Sequence changes in a nanobody against a helix-turn-helix domain-containing protein from Cupriavidus

The target was a helix-turn-helix domain-containing protein from Cupriavidus, possibly one domain of a longer chain; helix-turn-helix domains are best known for binding DNA. The binder was a nanobody of 125 residues, and both chains are numbered sequentially.

Target sequence: MKLAEYLDSTKTSQAAFAKLLGVSQGLVYQWIAGKRPISAEQCPVIERITGGAVTCEELNDRVDWAFVRASRVGAPRDAPAKKSGKPKSAAQLDHPEAA

Starting nanobody sequence: QVQLVESGGGSVQAGGSLRLSCAASGYTSRIVVMGWFRQAPGKEREGVAALIPILDKTYYADSVKGRFTVSLDNAKNTVYLQMNSLKPEDTALYYCAAVLALIPDKLDPKLYDYWGQGTQVTVSA

Folding the sequences together gives this model.
């Protein structure tokens, strides 16, 4: 999903989104207008705060994200934790991959 | 990890007031939306109120607008639900919830990842 499309779907202004990220509104405007590339360091933050709806690959096509994602080793998280309370914790159903 | 603990439930007569508290601990700086939900016996869990703390922006179910107010004490990582002019139909188990992302419907319980255990509110006629 494009960032602008996501902001529309959540009824979030560019100013509000800038405040959530701790950046200037002008920077968010430049990102959406295509006047400034989104830095590699901001892409994961945006992916996280959008719940995975807007991906690093969508935000910045200059970085080899496949390599970055594949080169991480090691946190053990292969067993889904059983959780009470339910609707869903980090490992759940209609939002399966993002925590 | 985020942990949420509700308190402040109890019994009141119709027209009365209660204030619920939700103390958050753990990765509280990652919380984007906090919400209050309720579930009456035999009914589905429904959204009551929500807050985006960084934006100081609040959302209310139509059934509680003008009667309930959500607020935040940042220093204590505690969200409050002030419930005024209570009605018997407000009787329910009240839950605090949180999510670490911006969501389209702030009152949809399916979009929240972290939940407290609930606190009972009973309003007698």
């Amino acid at each position: 999903m494009k960032l602008a499309e996501y902001l529309d779907s959540t009824k979030t202004s560019q100013a509000a989104f800038a405040k959530l990220l701790g950046v200037s509104q002008g920077l968010v405007y430049q990102w959406i207008a295509g006047k400034r590339p989104i830095s590699a360091e901001q892409c994961p933050v945006i992916e996280r705060i959008t719940g995975g709806a807007v991906t690093c690959e969508e935000l910045n096509d200059r970085v080899d994200w496949a390599f970055v994602r594949a080169s991480r080793v090691g946190a053990p998280r292969d067993a889904p934790a059983k959780k009470s309370g339910k609707p869903k914790s980090a490992a759940q159903l209609d939002h399966p991959e993002a925590a | 990890q985020v942990q949420l603990v509700e308190s402040g439930g109890g019994s009141v007569q119709a027209g009365g007031s209660l204030r619920l508290s939700c103390a958050a601990s753990g990765y509280t700086s990652r919380i984007v939306v906090m919400g209050w939900f309720r579930q009456a016996p035999g009914k589905e869990r429904e959204g009551v109120a929500a807050l985006i703390p960084i934006l100081d922006k609040t959302y209310y179910a139509d059934s509680v607008k003008g009667r309930f107010t959500v607020s935040l004490d940042n220093a204590k990582n505690t969200v409050y639900l002030q419930m005024n002019s209570l009605k018997p139909e407000d009787t329910a188990l009240y839950y605090c919830a949180a999510v670490l992302a911006l969501i389209p419907d702030k009152l949809d319980p399916k979009l929240y990842d972290y939940w407290g255990q609930g606190t009972q509110v009973t309003v007698s006629a």

The site on the target combined helical residues (Tyr6, Leu7, Ser9, Thr10, Ala16, Phe17, Lys19, Leu20, Arg48, Ile49 and Thr50) with loop residues (Lys11, Thr12 and Gly51). It therefore offered greasy patches, hydroxyl groups and positive charge side by side. In the starting nanobody, Arg30 and Val32 of CDR1 lay against target Arg48 and Ile49 respectively, with the two arginines bringing like charges close together. Ile54 and Leu55 of CDR2 covered target Lys19 and Leu20, and Leu55 also reached Ala16. In CDR3, Leu102 packed against target Thr10, Thr12 and Leu20, while its backbone hydrogen-bonded to Tyr6 and to the backbone of Ile49. The side chain of Lys106 hydrogen-bonded to the backbone of target Thr10.

No binding was measured for any of these proteins: the structures and the outcomes alike were computed. Each mutant was compared with the parent, meaning the best design up to that point.

The first mutant carried two CDR3 swaps, A101I and L111R. It ranked better than the starting nanobody, and both swaps were carried forward into a new parent. Ala101 had only grazed the target around Arg48 to Gly51, whereas Ile101 packed against Ile49 and Gly51. The larger hydrophobic side chain probably suited Ile49, but residue 111 had no steady target contact before or after, and the two swaps were not separated.

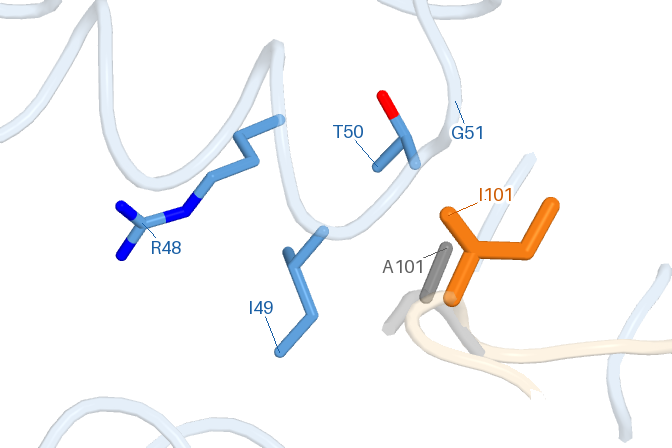
Close-up of A101I, with the old side chain in gray, the new one in orange and target residues Arg48, Ile49, Thr50 and Gly51 in blue. Only one of the repeated predictions is pictured each time, with dashes for its possible hydrogen bonds; the text goes by what most predictions agree on, which may be fewer bonds.

The next mutant combined I54F in CDR2 with Y114L in CDR3. It ranked far worse, and the parent was retained. Ile54 had packed against target Lys19 and Leu20; the model could not place Phe54 reliably. Tyr114 had no steady target contact to lose, so the contacts do not show how the two swaps shared the predicted loss.

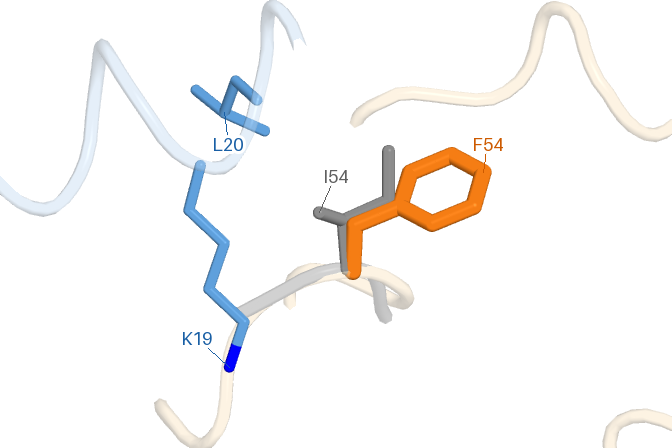
Close-up of I54F, the variant laid onto the earlier design's pose, with target residues Lys19 and Leu20.

I54F was then paired with its CDR2 neighbor, L55M. This mutant was predicted to destabilize the complex strongly, and the parent stayed in place. Ile54 and Leu55 had together covered target Ala16, Lys19 and Leu20, and neither replacement settled into a dependable position. Both new side chains are hydrophobic, so a loss of greasy character alone is an unlikely explanation.

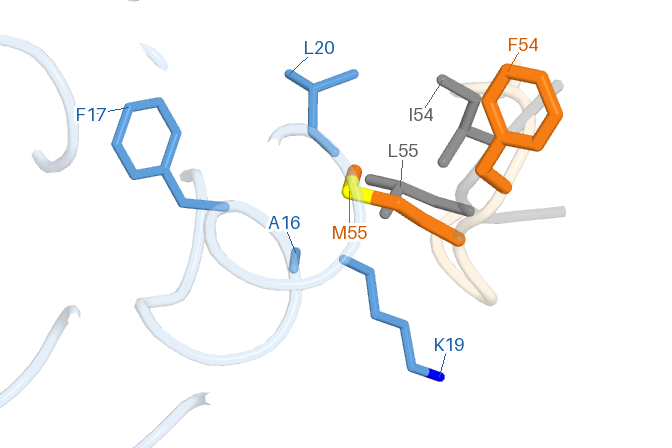
Close-up of L55M and I54F, with target residues Ala16, Phe17, Lys19 and Leu20.

A triple mutant kept I54F and L55M together and added L100F in CDR3. It too ranked far worse, leaving the parent unchanged. Leu100 had made no steady target contact, and none of the three new side chains was placed with confidence. The added aromatic ring brought no visible rescue, though its own effect cannot be read from this combination.

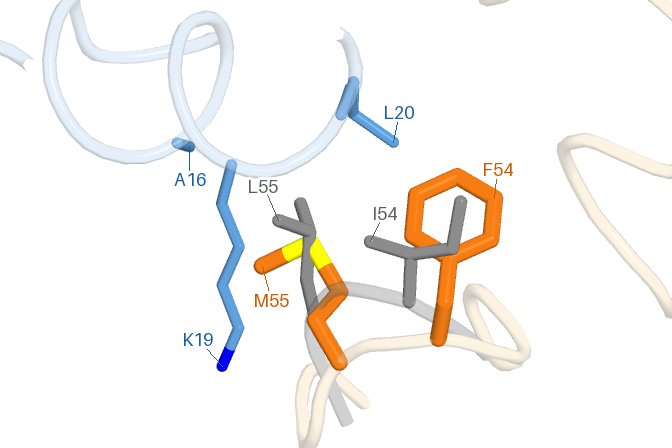
Close-up of L55M and I54F, the variant laid onto the earlier design's pose, with target residues Ala16, Lys19 and Leu20.

I54F was also made alone. A large predicted loss followed, and the swap was not kept. Here the model did place the ring: Phe54 packed against target Leu20 but no longer against Lys19. The whole pose shifted, and Leu102 gained a contact with target Phe17. The bulkier ring probably fitted poorly beside the CDR2 residues then present, and the new contact did not compensate.

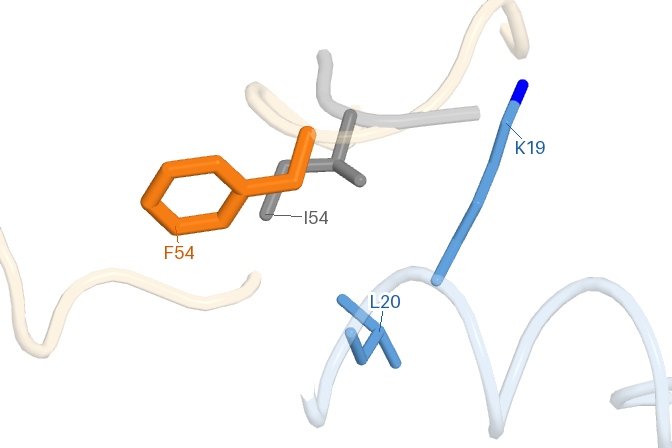
Close-up of I54F, with target residues Lys19 and Leu20.

Another triple mutant joined L55M to two CDR3 swaps, L100F and Y114L. It ranked far worse, and the parent stood. Leu55 had packed against target Ala16, Lys19 and Leu20, and Met55 had no trustworthy placement. Neither Leu100 nor Tyr114 had touched the target steadily, so the contacts at risk were those of residue 55, but the combination does not isolate a cause.

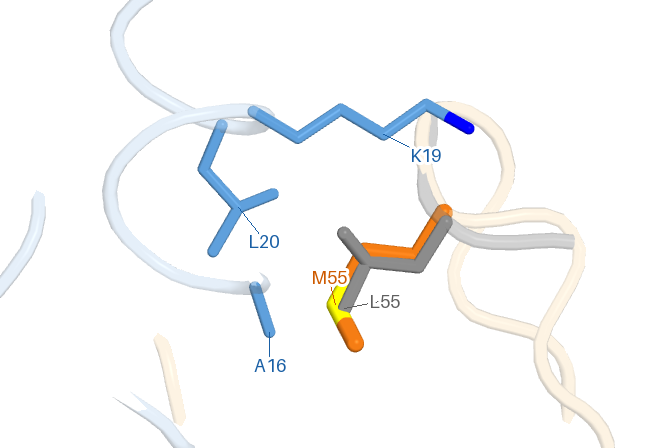
Close-up of L55M, the variant laid onto the earlier design's pose, with target residues Ala16, Lys19 and Leu20.

L55M on its own was likewise predicted to destabilize the complex by a wide margin, and Leu55 was kept. The packing of Leu55 on target Ala16, Lys19 and Leu20 was replaced by an uncertain arrangement. Methionine is hydrophobic but more flexible than leucine, which may have made this contact harder to hold in the parent of the time.

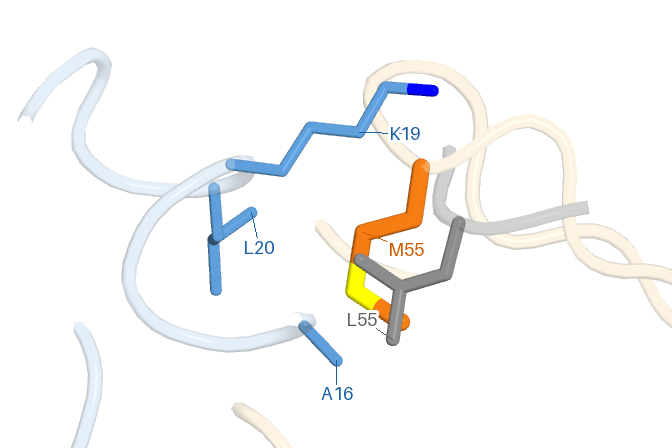
Close-up of L55M, with target residues Ala16, Lys19 and Leu20.

One mutant changed all three binding loops, through R30E in CDR1, I54M in CDR2 and P104Y in CDR3. It ranked far worse and was set aside. Arg30 had packed on target Arg48 despite the like charge, Ile54 on Lys19 and Leu20, and Pro104 on Thr10; no replacement was confidently positioned. Glu30 would bring a charge opposite to that of Arg48, yet any such benefit did not show in the combined result.

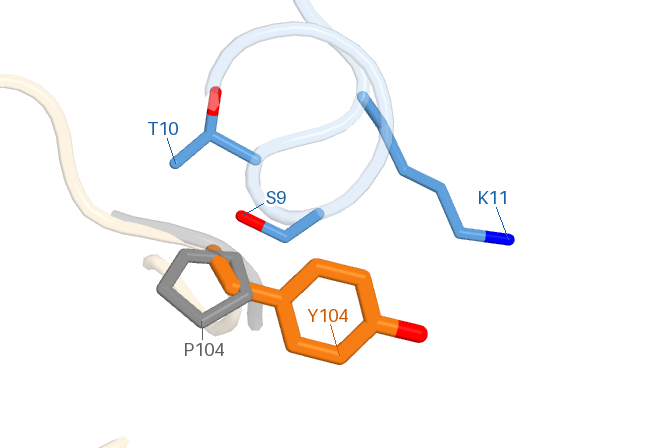
Close-up of P104Y, with target residues Ser9, Thr10 and Lys11.

Three CDR2 swaps were next made together: I52P, I54F and L55M. This mutant ranked better, and all three passed into a new parent. Phe54 now packed against both target Lys19 and Leu20, as Ile54 had, while Met55 kept only Ala16. The pose shifted, moving Val32 from target Ile49 to Leu20 and bringing Leu102 onto Phe17. I54F and L55M had failed as a pair, so I52P made the difference in this setting. Residue 52 did not touch the target steadily afterwards, so the rigid proline probably acted by shaping the loop.

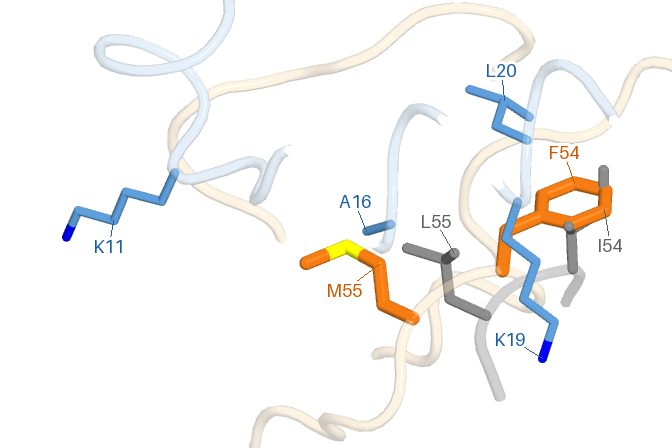
Close-up of L55M and I54F, with target residues Lys11, Ala16, Lys19 and Leu20.

In CDR3, D113A removed a negative charge. The mutant ranked level with the parent, which was retained. Neither Asp113 nor Ala113 made a steady target contact, and although the pose shifted, the prediction hardly moved. The charge at this position was apparently of little importance to the interface.

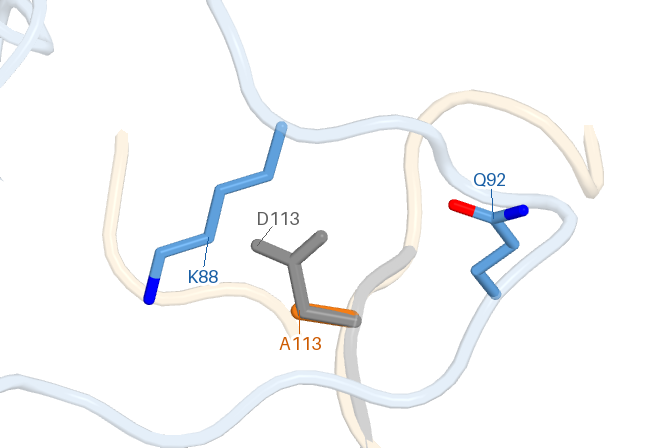
Close-up of D113A, the old binder laid onto the new pose, with target residues Lys88 and Gln92.

I103L, also in CDR3, exchanged one hydrophobic side chain for another of the same size. It nevertheless ranked far worse, and Ile103 stayed. Both side chains only brushed target Thr10, but the pose shifted and neighboring Leu102 lost its packing on Thr12. The difference in branching may have disturbed the loop around Leu102.

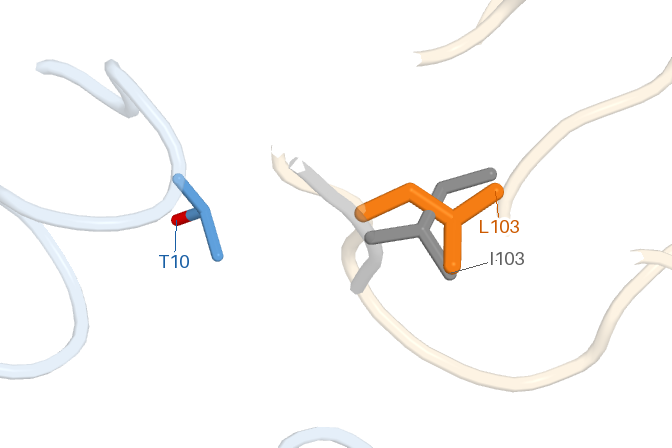
Close-up of I103L, the old binder laid onto the new pose, with target residue Thr10.

At the next CDR3 position, P104G replaced the most rigid residue with the most flexible. A large predicted loss resulted, and Pro104 was kept. Pro104 had packed against target Thr10, while Gly104 could not be placed with confidence. Losing both the side chain and the stiffness it gave the loop is a likely reason.

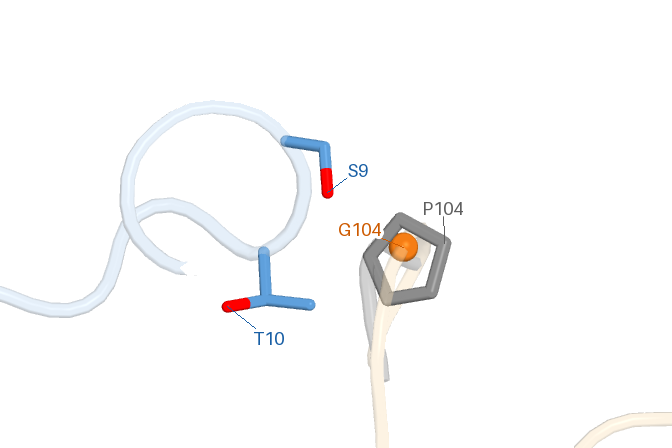
Close-up of P104G, the variant laid onto the earlier design's pose, with target residues Ser9 and Thr10.

A further mutant carried F54L in CDR2 with I101V and L102F in CDR3. It was predicted to destabilize the complex severely, so the parent held. Phe54 had covered target Lys19 and Leu20, and Ile101 had covered Ile49 and Gly51. Leu102 had packed among Tyr6, Thr10, Thr12, Phe17 and Leu20, besides making its backbone hydrogen bonds to Tyr6 and Ile49. None of the replacements had a reliable position. All three stayed hydrophobic, so size and shape are the likelier issue, but the swaps cannot be ranked against one another.

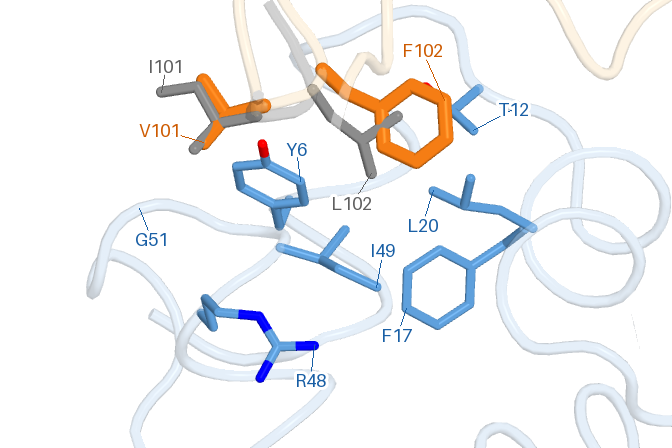
Close-up of L102F and I101V, with target residues Tyr6, Thr12, Phe17, Leu20, Arg48, Ile49 and Gly51.

L100V trimmed a CDR3 side chain slightly. Its predicted effect was negligible, and the parent was left as it was. Leu100 had only grazed target Ile49, and Val100 did the same, which fits a small change at the margin of the interface.

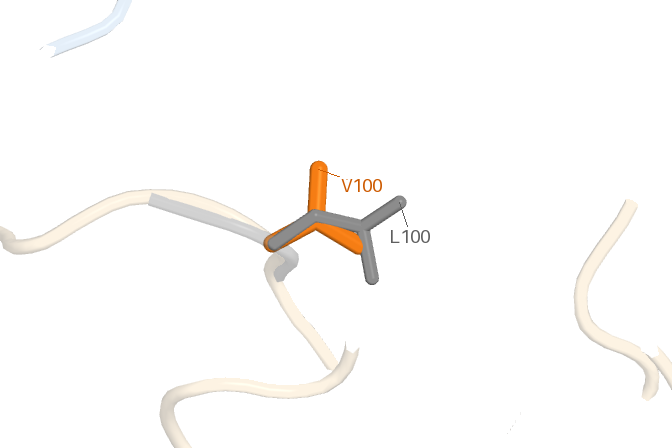
Close-up of L100V, with no target residue close enough to be drawn.

P109A and D113A were combined farther along CDR3. The double mutant ranked about the same as the parent, and neither swap was adopted. Both positions lacked steady target contacts before and after, so there was little direct interaction to disturb.

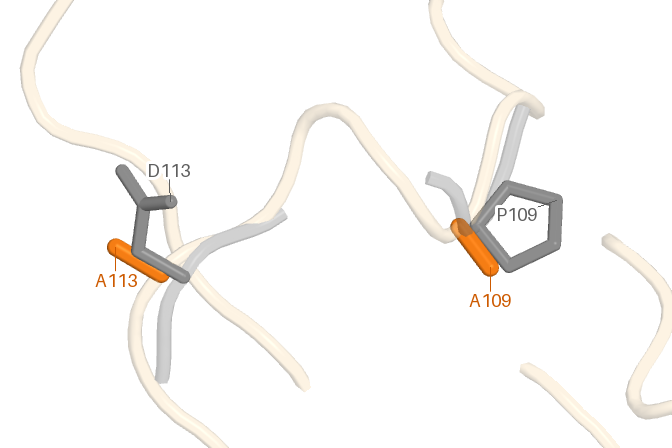
Close-up of D113A and P109A, with no target residue close enough to be drawn.

P53Y and M55A in CDR2 were joined with I101Q in CDR3. The mutant ranked far worse and was not carried forward. Residue 53 made no steady target contact in either form. Met55 had packed on target Ala16, which the smaller Ala55 merely skimmed, and the pose shifted. Gln101 still lay against Ile49 and Gly51, though a polar side chain is a less natural partner for isoleucine. The contributions remain unseparated.

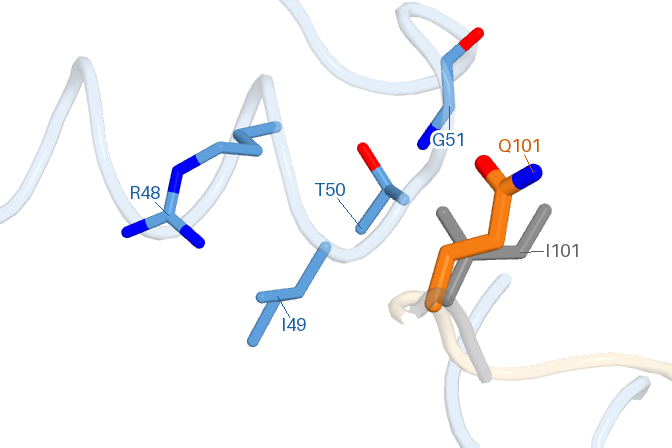
Close-up of I101Q, with target residues Arg48, Ile49, Thr50 and Gly51.

P53I in CDR2 was tested alongside L102N and P104D in CDR3. This mutant also showed a large predicted loss, and the parent persisted. Pro53 had no steady target contact, but Leu102 had sat among target Tyr6, Phe17 and Leu20, and Pro104 on Thr10. No new side chain was placed dependably. Polar Asn102 probably suited that greasy setting poorly, although the other swaps may have contributed.

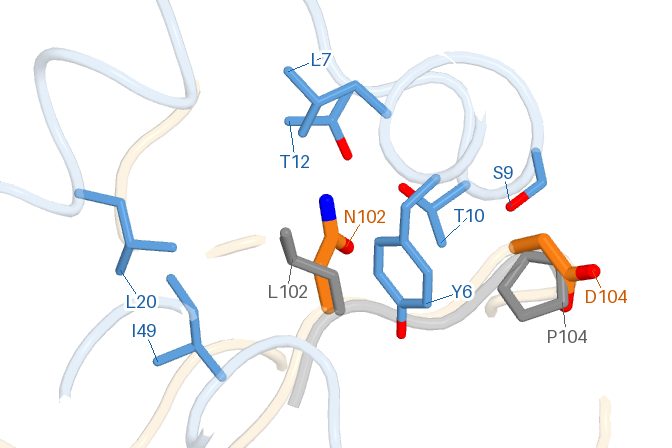
Close-up of L102N and P104D, the variant laid onto the earlier design's pose, with target residues Tyr6, Leu7, Ser9, Thr10, Thr12, Leu20 and Ile49.

R30Y in CDR1 was paired with P104I in CDR3. The pair ranked far worse, and both original residues were kept. Arg30 had packed on target Arg48, whereas Tyr30 scarcely met it. Ile104 still packed against Thr10, so that contact alone was not enough to preserve the prediction. The pose shifted as well, and the result cannot be assigned to one swap. Removing the like charge beside Arg48 gave no visible benefit.

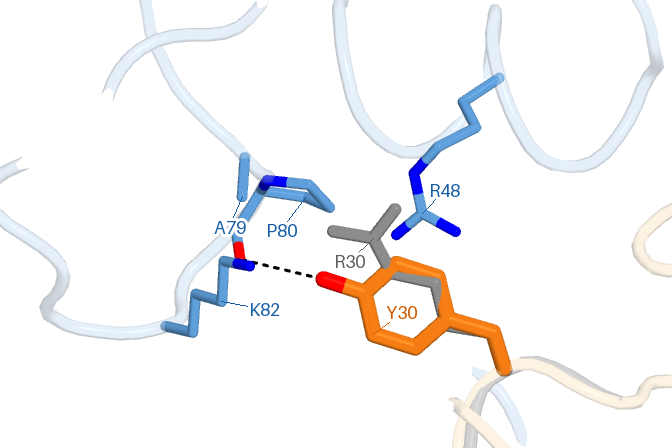
Close-up of R30Y, the old binder laid onto the new pose, with target residues Arg48, Ala79, Pro80 and Lys82.

V33I lengthened a CDR1 side chain by one carbon. The mutant ranked better, and Ile33 entered the parent. Neither Val33 nor Ile33 touched the target steadily, but the pose shifted and Phe54 added target Ala16 to its contacts. The extra bulk probably acted indirectly, by adjusting how the nanobody sat.

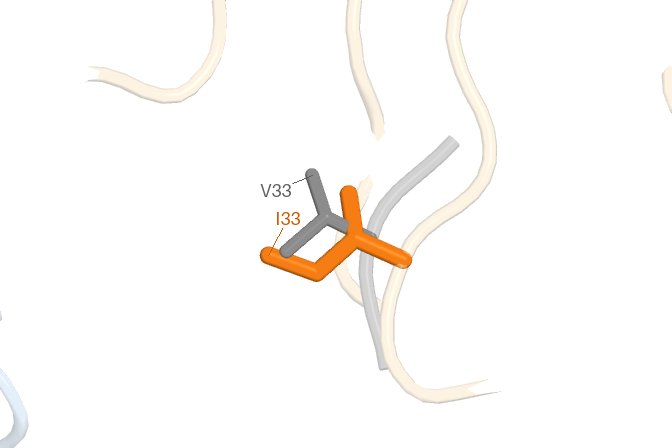
Close-up of V33I, with no target residue close enough to be drawn.

This last mutant was the best design overall, and it ranked far better than the starting nanobody. It carried V33I, I52P, I54F, L55M, A101I and L111R.

Final nanobody sequence: QVQLVESGGGSVQAGGSLRLSCAASGYTSRIVIMGWFRQAPGKEREGVAALPPFMDKTYYADSVKGRFTVSLDNAKNTVYLQMNSLKPEDTALYYCAAVLILIPDKLDPKRYDYWGQGTQVTVSA

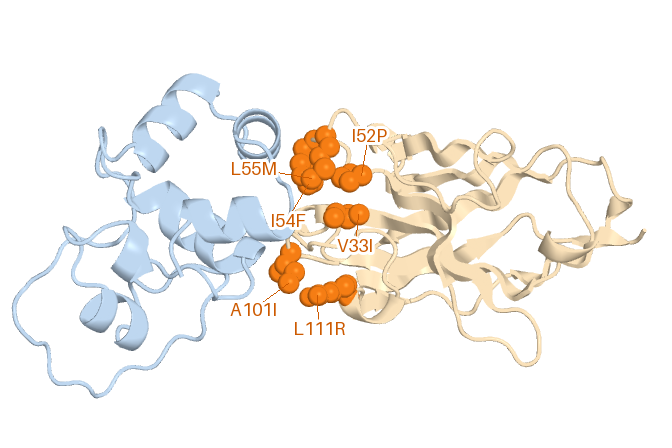
The whole final complex, with the target in pale blue, the binder in pale orange and the side chains that differ from the start as orange spheres.

Overall, the predictions favored a binder that covers the target's greasy patches through CDR2 and CDR3. At position 102 they favored leucine, whose side chain lay among target Tyr6, Thr10, Thr12, Phe17 and Leu20 while its backbone hydrogen-bonded to Tyr6 and Ile49. Phenylalanine and asparagine there appeared only in failed combinations, so the case against each is suggestive. Isoleucine at 101 suited target Ile49 and Gly51; valine and glutamine likewise failed only in company.

CDR2 had to be judged as a unit. Phenylalanine at 54, over target Ala16, Lys19 and Leu20, and methionine at 55, which packed on Thr12 in the final model, were favored only once proline was at 52. Without it, each was predicted to be strongly harmful. Shrinking residue 55 to alanine is best avoided, though that swap was never tested alone.

Proline at 104, against target Thr10, was worth keeping: glycine failed alone, and tyrosine, aspartate and isoleucine failed in combinations. Isoleucine at 103 also mattered, despite its slight contact. Arginine at 30 was better left in place beside target Arg48, since glutamate and tyrosine both occurred in failed mutants, albeit never alone. Lys106, hydrogen-bonded to the backbone of Thr10, was never varied, so its importance is only presumed.

Isoleucine at 33 helped without touching the target, a reminder that supporting residues can matter. Positions 100, 109 and 113 tolerated the small swaps tried and offered little predicted gain, while the value of arginine at 111 was never isolated. The main things to avoid were polar or poorly fitting side chains in the greasy center, a flexible residue at 104, and changing one CDR2 residue without regard to its neighbors.